# Tuning a nanobody against a helix-turn-helix protein

The starting design is a 113-residue nanobody that sits against the helices of an HTH psq-type domain-containing protein from an unclassified Rathayibacter.

Target sequence: MRLSDEQKTKLAAEYAAGGNIRQLAMSWGVSREAVRSALKQQHVPVRQVVLTENQLEDAASMKTRGWSLNQLGALYGVDPKTMKARLLARAQGSE

Starting nanobody: DVQLVESGGGLVQPGGSLRLSCAASESIFINTNMAWYRQGPGEQRELVAVINFVGTAVYADSVKGRFTISRDNAKNMVYLLMSNLRPEDTAVYYCNRILGGPWGQGTQVTVSS

This is the structural model for those sequences.
Amino acid sequence: MRLSDEQKTKLAAEYAAGGNIRQLAMSWGVSREAVRSALKQQHVPVRQVVLTENQLEDAASMKTRGWSLNQLGALYGVDPKTMKARLLARAQGSE
Amino acid sequence: DVQLVESGGGLVQPGGSLRLSCAASESIFINTNMAWYRQGPGEQRELVAVINFVGTAVYADSVKGRFTISRDNAKNMVYLLMSNLRPEDTAVYYCNRILGGPWGQGTQVTVSS
Repeated sequence: MRLSDEQKTKLAAEYAAGGNIRQLAMSWGVSREAVRSALKQQHVPVRQVVLTENQLEDAASMKTRGWSLNQLGALYGVDPKTMKARLLARAQGSE
Repeated sequence: DVQLVESGGGLVQPGGSLRLSCAASESIFINTNMAWYRQGPGEQRELVAVINFVGTAVYADSVKGRFTISRDNAKNMVYLLMSNLRPEDTAVYYCNRILGGPWGQGTQVTVSS
């Protein structure tokens, strides 16, 4: 096992403090699958990815230029349905 | 102060290859998506390839399978390997962030028989 139980606890704490799965995989030198497994073992629900306003502005610009939701999802680490929902919410965000 | 320097362009025959380089200031480069754009004669600047900070890349359909974007985060460099070049790839190529900003002078790529 690449991560000890103590390491999984630390990883889950960093996640709870705002780290995202991709950043944690990079910083811990493990796969994103290993990060998700550690979070599951620690009973930490995986939250929806929060894109910054700058990231949403970039994604919206690319979408307007004809780039697909699949491509945007790959860039930001979210599935295409999540990407679509975030762009839709931004377009309605003056609410 | 020059923040973006593109190089590596030139004259090449159809089917040929070129490797473009982009030197970016650290303030532009760190923790950002970097991109290559091109602007052909009489055309608007077109986004052709994007790479995130961890190396995941996406491409415009017109260049997919022929172009490869890469980055060296230690050197603040972005590259574009262009293969199987076609006359329609003729353009000035620029690097930048997705929303742009100050532009470098670009590097001319000319594909002509």

All structures and outcomes here come from computer prediction, not measurement. Numbering runs sequentially along each chain, without an antibody scheme.

The nanobody's Leu47, Val50, Thr56, Val58 and Ala60 cover a largely greasy target patch of Met62, Trp67, Ala74 and Leu75. In CDR3, Ile98 and Leu99 lie against target Glu57, Asp58 and Met62. Nanobody Asn33, Asn52 and Tyr59 hydrogen-bond to target Tyr76, Leu75 and Gln71, respectively.

Every swap is in the nanobody, and each variant is built on and compared with the reference, the best design so far.

## 1. Positions 53 and 99

Do Phe53 to Ser and Leu99 to Arg raise, lower or preserve binding? They are predicted to raise it. Leu99 merely rests against target Glu57 and Asp58, whereas arginine forms salt bridges with both, hydrogen-bonds to Asn54 and touches Ser61. Position 53 has no steady contact either way, so the new positive charge is the likelier cause. Nanobody Asn33 also gains a hydrogen bond to target Asp58. This variant becomes the reference.

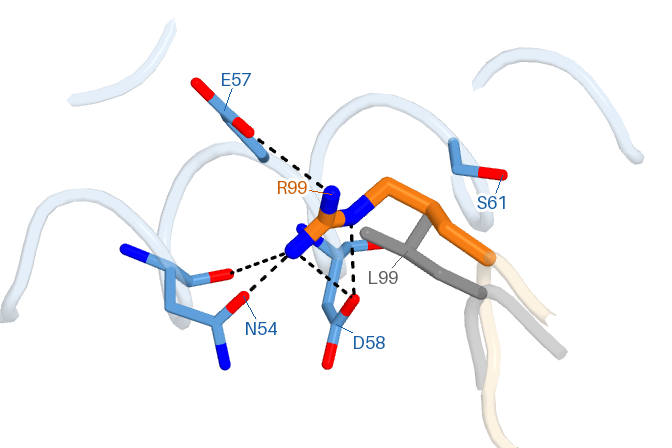
Leu99 to Arg, with the old side chain gray, the new one orange, and target Asn54, Glu57, Asp58 and Ser61 blue. Dashes in these pictures mark polar contacts in a single prediction; a bond that most other predictions lack is treated as absent in the text.

## 2. Positions 33, 56 and 58

Could Asn33 to Val, Thr56 to Phe and Val58 to Phe boost affinity? No, predicted binding drops sharply, and the model cannot place the nanobody reliably. Valine cannot make Asn33's hydrogen bonds to target Asp58 and Tyr76, and two new rings may crowd target Trp67, Ala74 and Leu75.

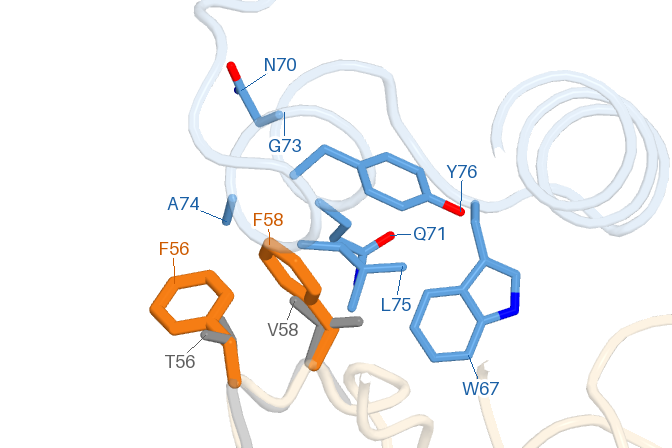
Val58 to Phe and Thr56 to Phe, laid onto the reference pose near target Trp67, Ala74 and Leu75.

## 3. Positions 52, 56, 58 and 99

How do Asn52 to Leu, Thr56 to Ala, Val58 to Ile and Arg99 to Phe affect complex formation? It is predicted to be strongly disfavoured, with no dependable pose. Leucine cannot reproduce Asn52's hydrogen bond to the target's Leu75 backbone, and phenylalanine cannot form Arg99's salt bridges. Either loss could matter.

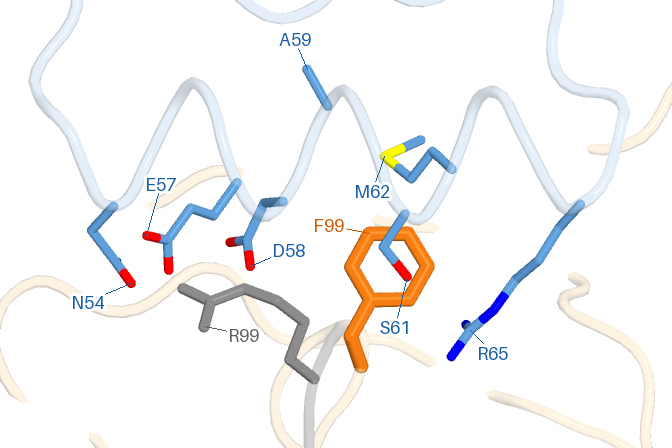
Arg99 to Phe, laid onto the reference pose beside target Glu57 and Asp58.

## 4. Positions 50, 58 and 59

Would Val50 to Tyr, Val58 to Ile and Tyr59 to Ser be an upgrade? No, a large predicted downgrade that leaves the binding position uncertain. In the reference, both valines press on target Leu75, with Val50 also against Met62 and Val58 against Trp67. Larger side chains may not fit there.

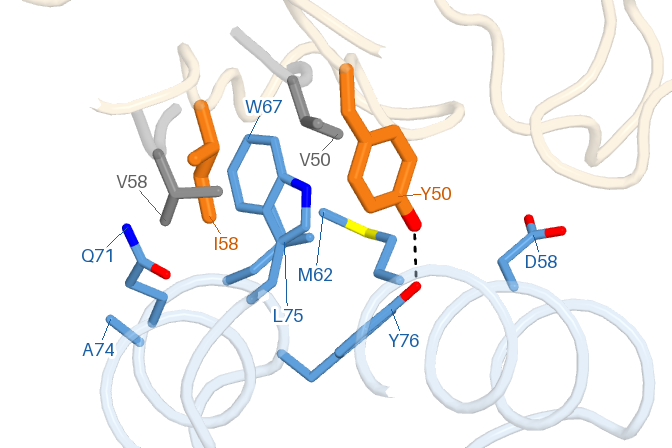
Val58 to Ile and Val50 to Tyr near target Met62, Trp67 and Leu75.

## 5. Positions 33, 56, 59 and 98

With Asn33 to Asp, Thr56 to Ile, Tyr59 to Pro and Ile98 to Phe, is the nanobody less sticky? Yes, far less by prediction, and no convincing complex emerges. Aspartate would put a negative charge beside target Asp58. Proline lacks a backbone NH, which could disrupt position 59's hydrogen bond to target Gln71.

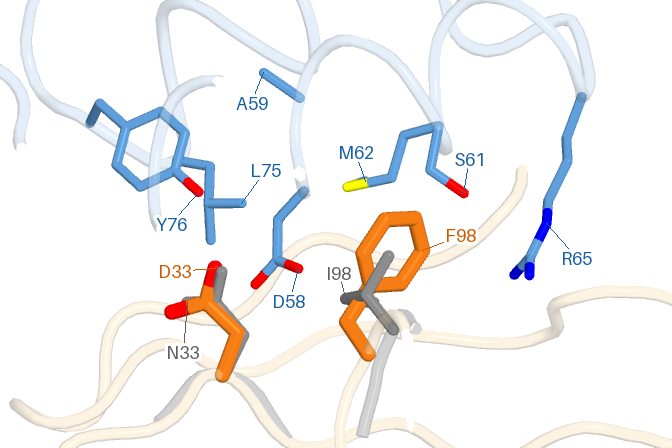
Ile98 to Phe and Asn33 to Asp, laid onto the reference pose near target Asp58, Met62 and Tyr76.

## 6. Positions 58, 98 and 99

Do Val58 to Met, Ile98 to Tyr and Arg99 to Leu raise, lower or preserve binding? They lower predicted binding greatly, leaving no trustworthy pose. Leucine gives up the salt bridges, but the starting design docks with Leu99. Extra bulk against target Trp67 or Met62 therefore probably contributes.

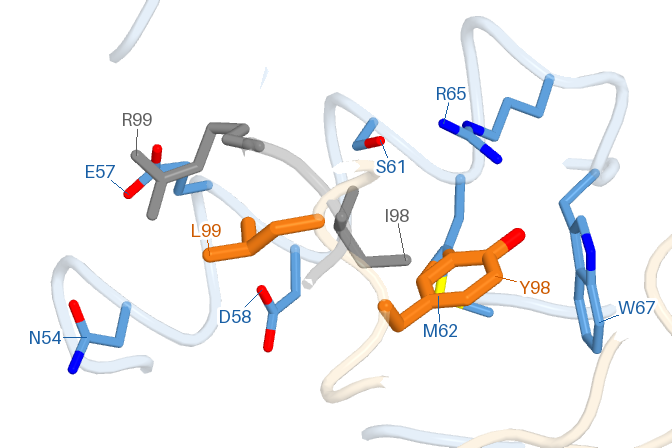
Arg99 to Leu and Ile98 to Tyr near target Glu57, Asp58 and Met62.

## 7. Positions 56 and 99

Could Thr56 to Ala and Arg99 to Asn boost affinity? No, they are predicted to reduce it. Position 56 only grazes the target before and after. Short, neutral Asn99 hydrogen-bonds to target Ser61 but no longer engages Glu57 or Asp58, which probably explains the decline.

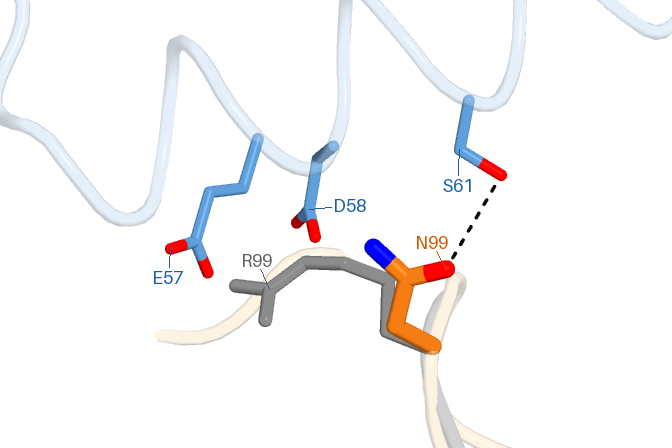
Arg99 to Asn near target Glu57, Asp58 and Ser61, with the reference laid onto the new pose.

## 8. Positions 50 and 58

What do Val50 to Leu and Val58 to Arg mean for complex formation? It is predicted to be heavily disfavoured, and the docking becomes unreliable. Arginine brings a long, charged side chain to the greasy spot at target Trp67 and Leu75, while leucine may overfill the space beside Met62.

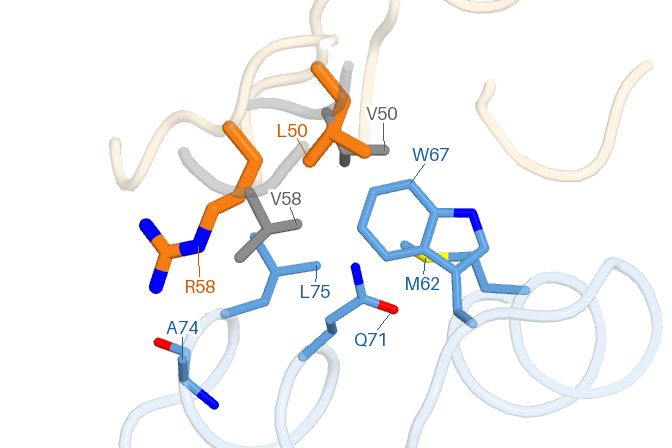
Val58 to Arg and Val50 to Leu near target Met62, Trp67 and Leu75.

## 9. Positions 50, 56 and 99

Suppose we make Val50 to Trp, Thr56 to Leu and Arg99 to Tyr: is that an upgrade? No, a steep predicted downgrade, without a credible pose. Tryptophan is probably too large for valine's place against target Met62 and Leu75, and tyrosine offers the acidic pair no countercharge.

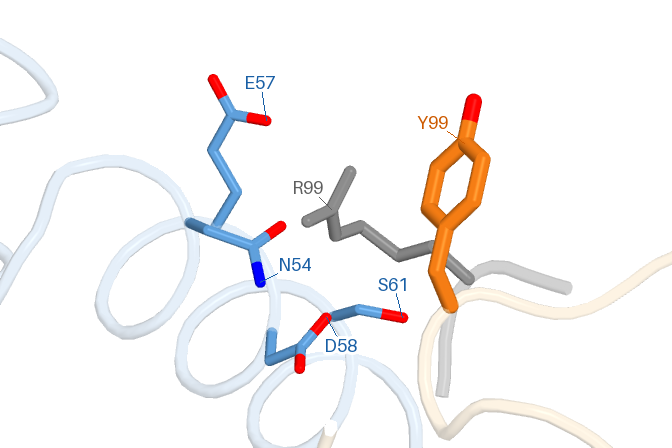
Arg99 to Tyr, laid onto the reference pose beside target Glu57 and Asp58.

## 10. Positions 58 and 99

Do Val58 to Leu and Arg99 to Lys make the nanobody less sticky? Yes, much less in the prediction. Leu58 still sits on target Trp67 and Leu75, but Lys99 only brushes Asp58. Nanobody Asn33, Tyr59 and Ile98 also lose hydrogen bonds. Charge alone seems insufficient at 99, where arginine's longer reach and forked tip may matter.

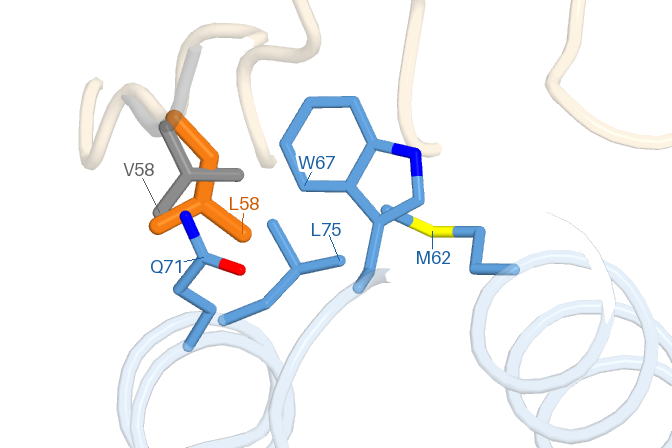
Val58 to Leu near target Trp67, Gln71 and Leu75, with the reference laid onto the new pose.

## 11. Positions 56, 98 and 99

Will Thr56 to Tyr, Ile98 to Val and Arg99 to Lys raise, lower or preserve binding? They are predicted to lower it substantially. Tyr56 reaches target Gln23, and Val98 keeps the packing on Asp58 and Met62 but loses a backbone hydrogen bond to Arg65. Lysine again makes no salt bridge, making it the main suspect.

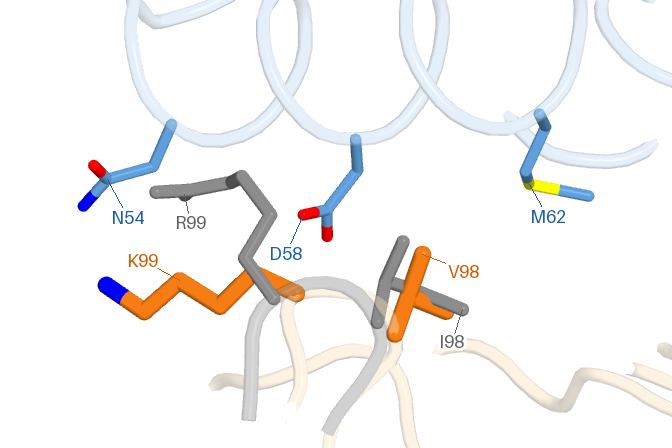
Arg99 to Lys and Ile98 to Val near target Asn54, Asp58 and Met62, with the reference laid onto the new pose.

## 12. Positions 31, 33 and 56

Could Asn31 to Lys, Asn33 to Tyr and Thr56 to Ile boost affinity? Yes, they are predicted to. In CDR1, Tyr33 trades asparagine's hydrogen bonds for one to target Gln23 and lays its ring against Leu75 and Tyr76. Ile56 settles on target Met26 and Ser27, which threonine did not reach, while Lys31 has no steady contact.

The added packing plausibly outweighs the hydrogen bonds lost, including those from Arg99 to target Asn54. All three swaps enter the reference.

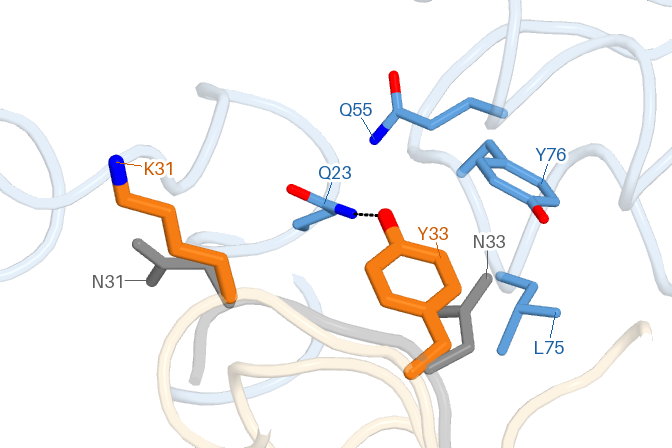
Asn33 to Tyr and Asn31 to Lys near target Gln23, Leu75 and Tyr76, with the previous reference laid onto the new pose.

## 13. Positions 56, 59 and 98

How do Ile56 to Ser, Tyr59 to His and Ile98 to Ala affect complex formation? It is predicted to suffer badly, with no reliable placement. Shrinking both isoleucines probably strips packing from two separate areas, target Met26 and Ser27 on one side and Asp58 and Met62 on the other.

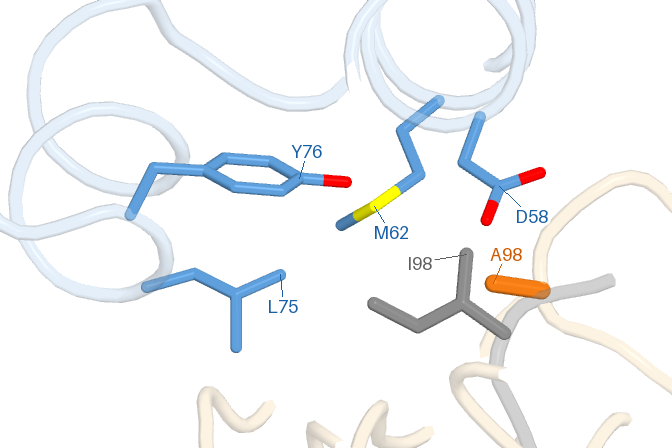
Ile98 to Ala near target Asp58 and Met62.

## 14. Positions 51 and 98

Would Ile51 to Thr and Ile98 to Val be an upgrade? No, the prediction is more of a wash. Position 51 only skims target Leu75 either way, and valine preserves the packing on Asp58 and Met62. A slightly smaller branched side chain seems adequate at 98, but the reference stays unchanged.

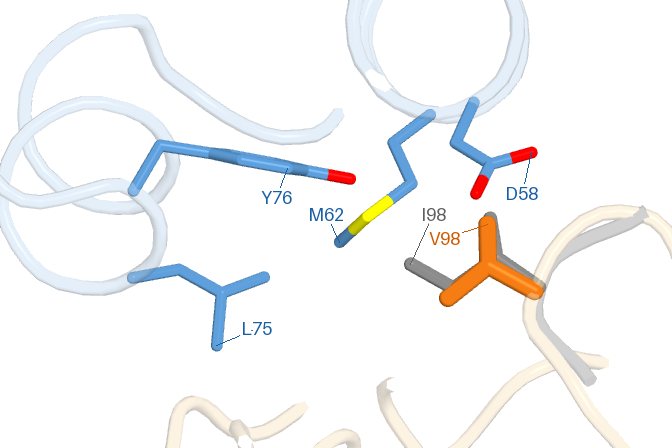
Ile98 to Val near target Asp58 and Met62.

## 15. Positions 56 and 59

With Ile56 to Phe and Tyr59 to Gly, does the nanobody become less sticky? Yes, predicted binding is far weaker. Phe56 keeps target Met26 but exchanges Ser27 for Ala74 and Leu75, and nanobody Asn52 and Val54 lose packing on target Leu75 and Gln23. Gly59 retains the backbone hydrogen bond, though its flexibility may unsettle CDR2.

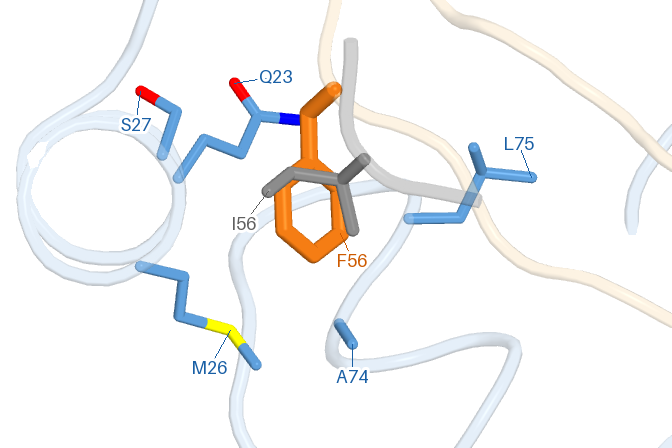
Ile56 to Phe among target Met26, Ser27, Ala74 and Leu75.

## 16. Positions 52, 54, 56 and 59

Do Asn52 to Gln, Val54 to Ser, Ile56 to Phe and Tyr59 to Leu raise, lower or preserve binding? They lower it sharply in the model. Gln52 abandons the target's Leu75 backbone for Gly18 and Gln23. Ser54 leaves target Gln23 and Ser27 for Gly18, and Phe56 moves off Met26 and Ser27. Leu59 keeps its backbone bond, but the rearranged CDR2 apparently fits less well.

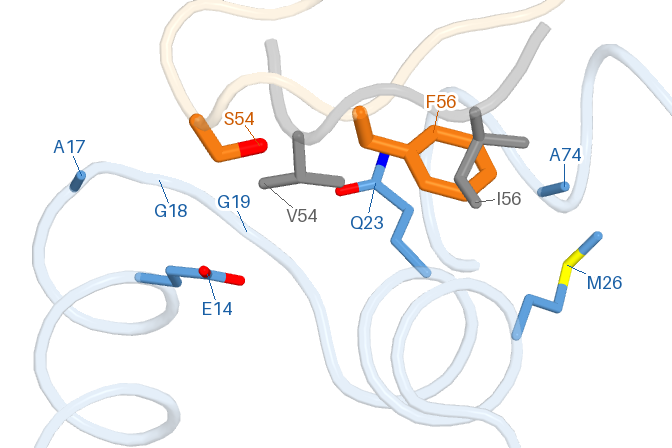
Ile56 to Phe and Val54 to Ser near target Gly18, Gln23, Met26 and Ala74.

## 17. Positions 29, 30, 53 and 54

Could Phe29 to Leu, Ile30 to Arg, Ser53 to Thr and Val54 to Leu boost affinity? Yes, predicted binding improves. Only position 54 touches the target steadily: valine meets Gln23 and Ser27, while the longer leucine nestles against Glu14, Gln23 and Leu24. That packing is a plausible cause, though the other swaps may act indirectly. All four join the reference.

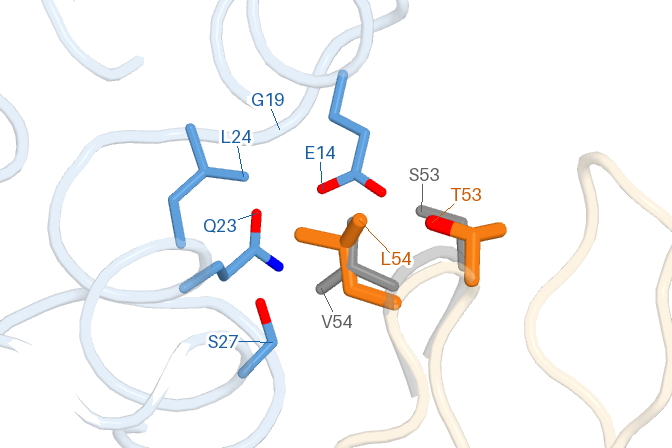
Val54 to Leu and Ser53 to Thr near target Glu14, Gln23 and Leu24.

## 18. Positions 54, 98 and 99

What do Leu54 to Ala, Ile98 to Val and Arg99 to Tyr do to complex formation? They are predicted to disfavour it strongly. Ala54 loses steady contact, and Tyr99 leans on target Asn54 and Asp58 without salt bridges. Val98 keeps its packing and was tolerated in variant 14, which points to the other two swaps.

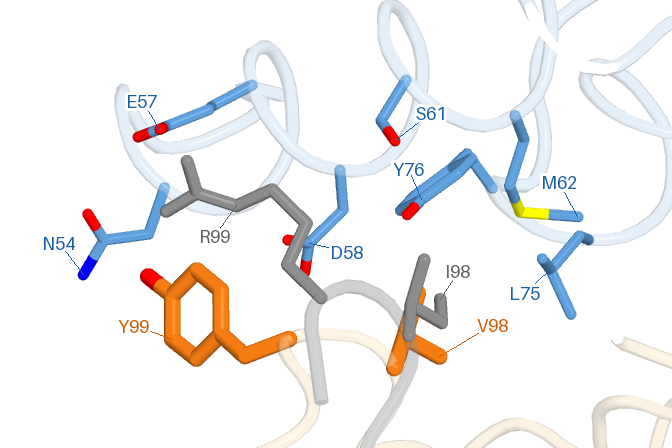
Arg99 to Tyr and Ile98 to Val near target Asn54, Asp58 and Met62.

## 19. Positions 33 and 99

Would Tyr33 to Trp and Arg99 to Leu be an upgrade? No, a major predicted downgrade, with the pose left in doubt. Tryptophan is bulkier and lacks tyrosine's hydroxyl, so it may lose the hydrogen bond to target Gln23. Leucine cannot pair with the charges of target Glu57 and Asp58.

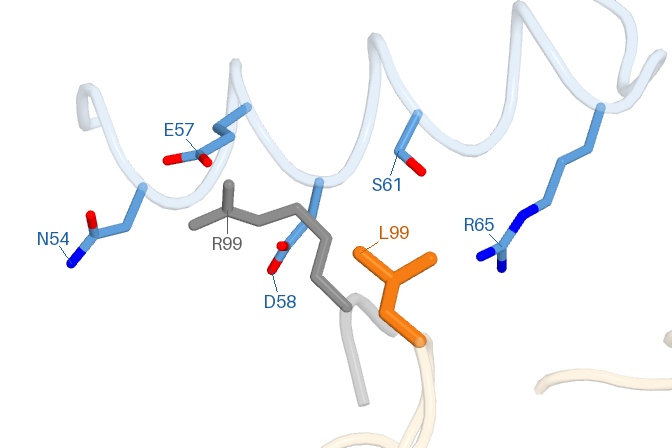
Arg99 to Leu beside target Glu57 and Asp58.

## What this target wants

The best design is variant 17, with a confidently modelled interface and far better predicted binding than the start. It carries Leu29, Arg30, Lys31, Tyr33, Thr53, Leu54, Ile56 and Arg99.

Final nanobody: DVQLVESGGGLVQPGGSLRLSCAASESILRKTYMAWYRQGPGEQRELVAVINTLGIAVYADSVKGRFTISRDNAKNMVYLLMSNLRPEDTAVYYCNRIRGGPWGQGTQVTVSS

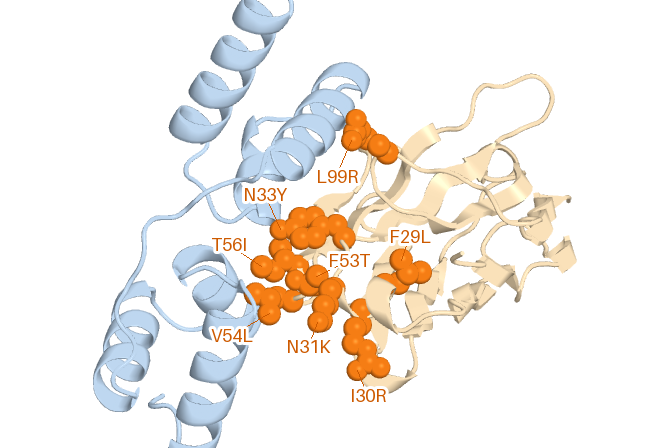
The final complex, with the target pale blue, the nanobody pale orange and side chains that differ from the start as orange spheres.

Every variant combines swaps, so lessons about single positions are inferences. The predictions most consistently favour arginine at 99, facing target Glu57 and Asp58. Every variant that replaces it fares worse, even with lysine.

Against target Met62, Trp67 and Leu75, they favour compact valines at 50 and 58, flanked by Leu47 and Ala60, with isoleucine or valine at 98. Asn52 and the backbone of Tyr59 supply hydrogen bonds to target Leu75 and Gln71, and both are best kept.

They also favour extending the interface to the target helix around Gln23. Tyr33 links that residue with Leu75 and Tyr76, while medium-sized hydrophobic side chains, Leu54 and Ile56, cover target Leu24 and Met26.

The changes to avoid, on these predictions, are extra bulk at 50 or 58, aromatic rings at 56 or 98, and very small side chains at 54, 56 or 98.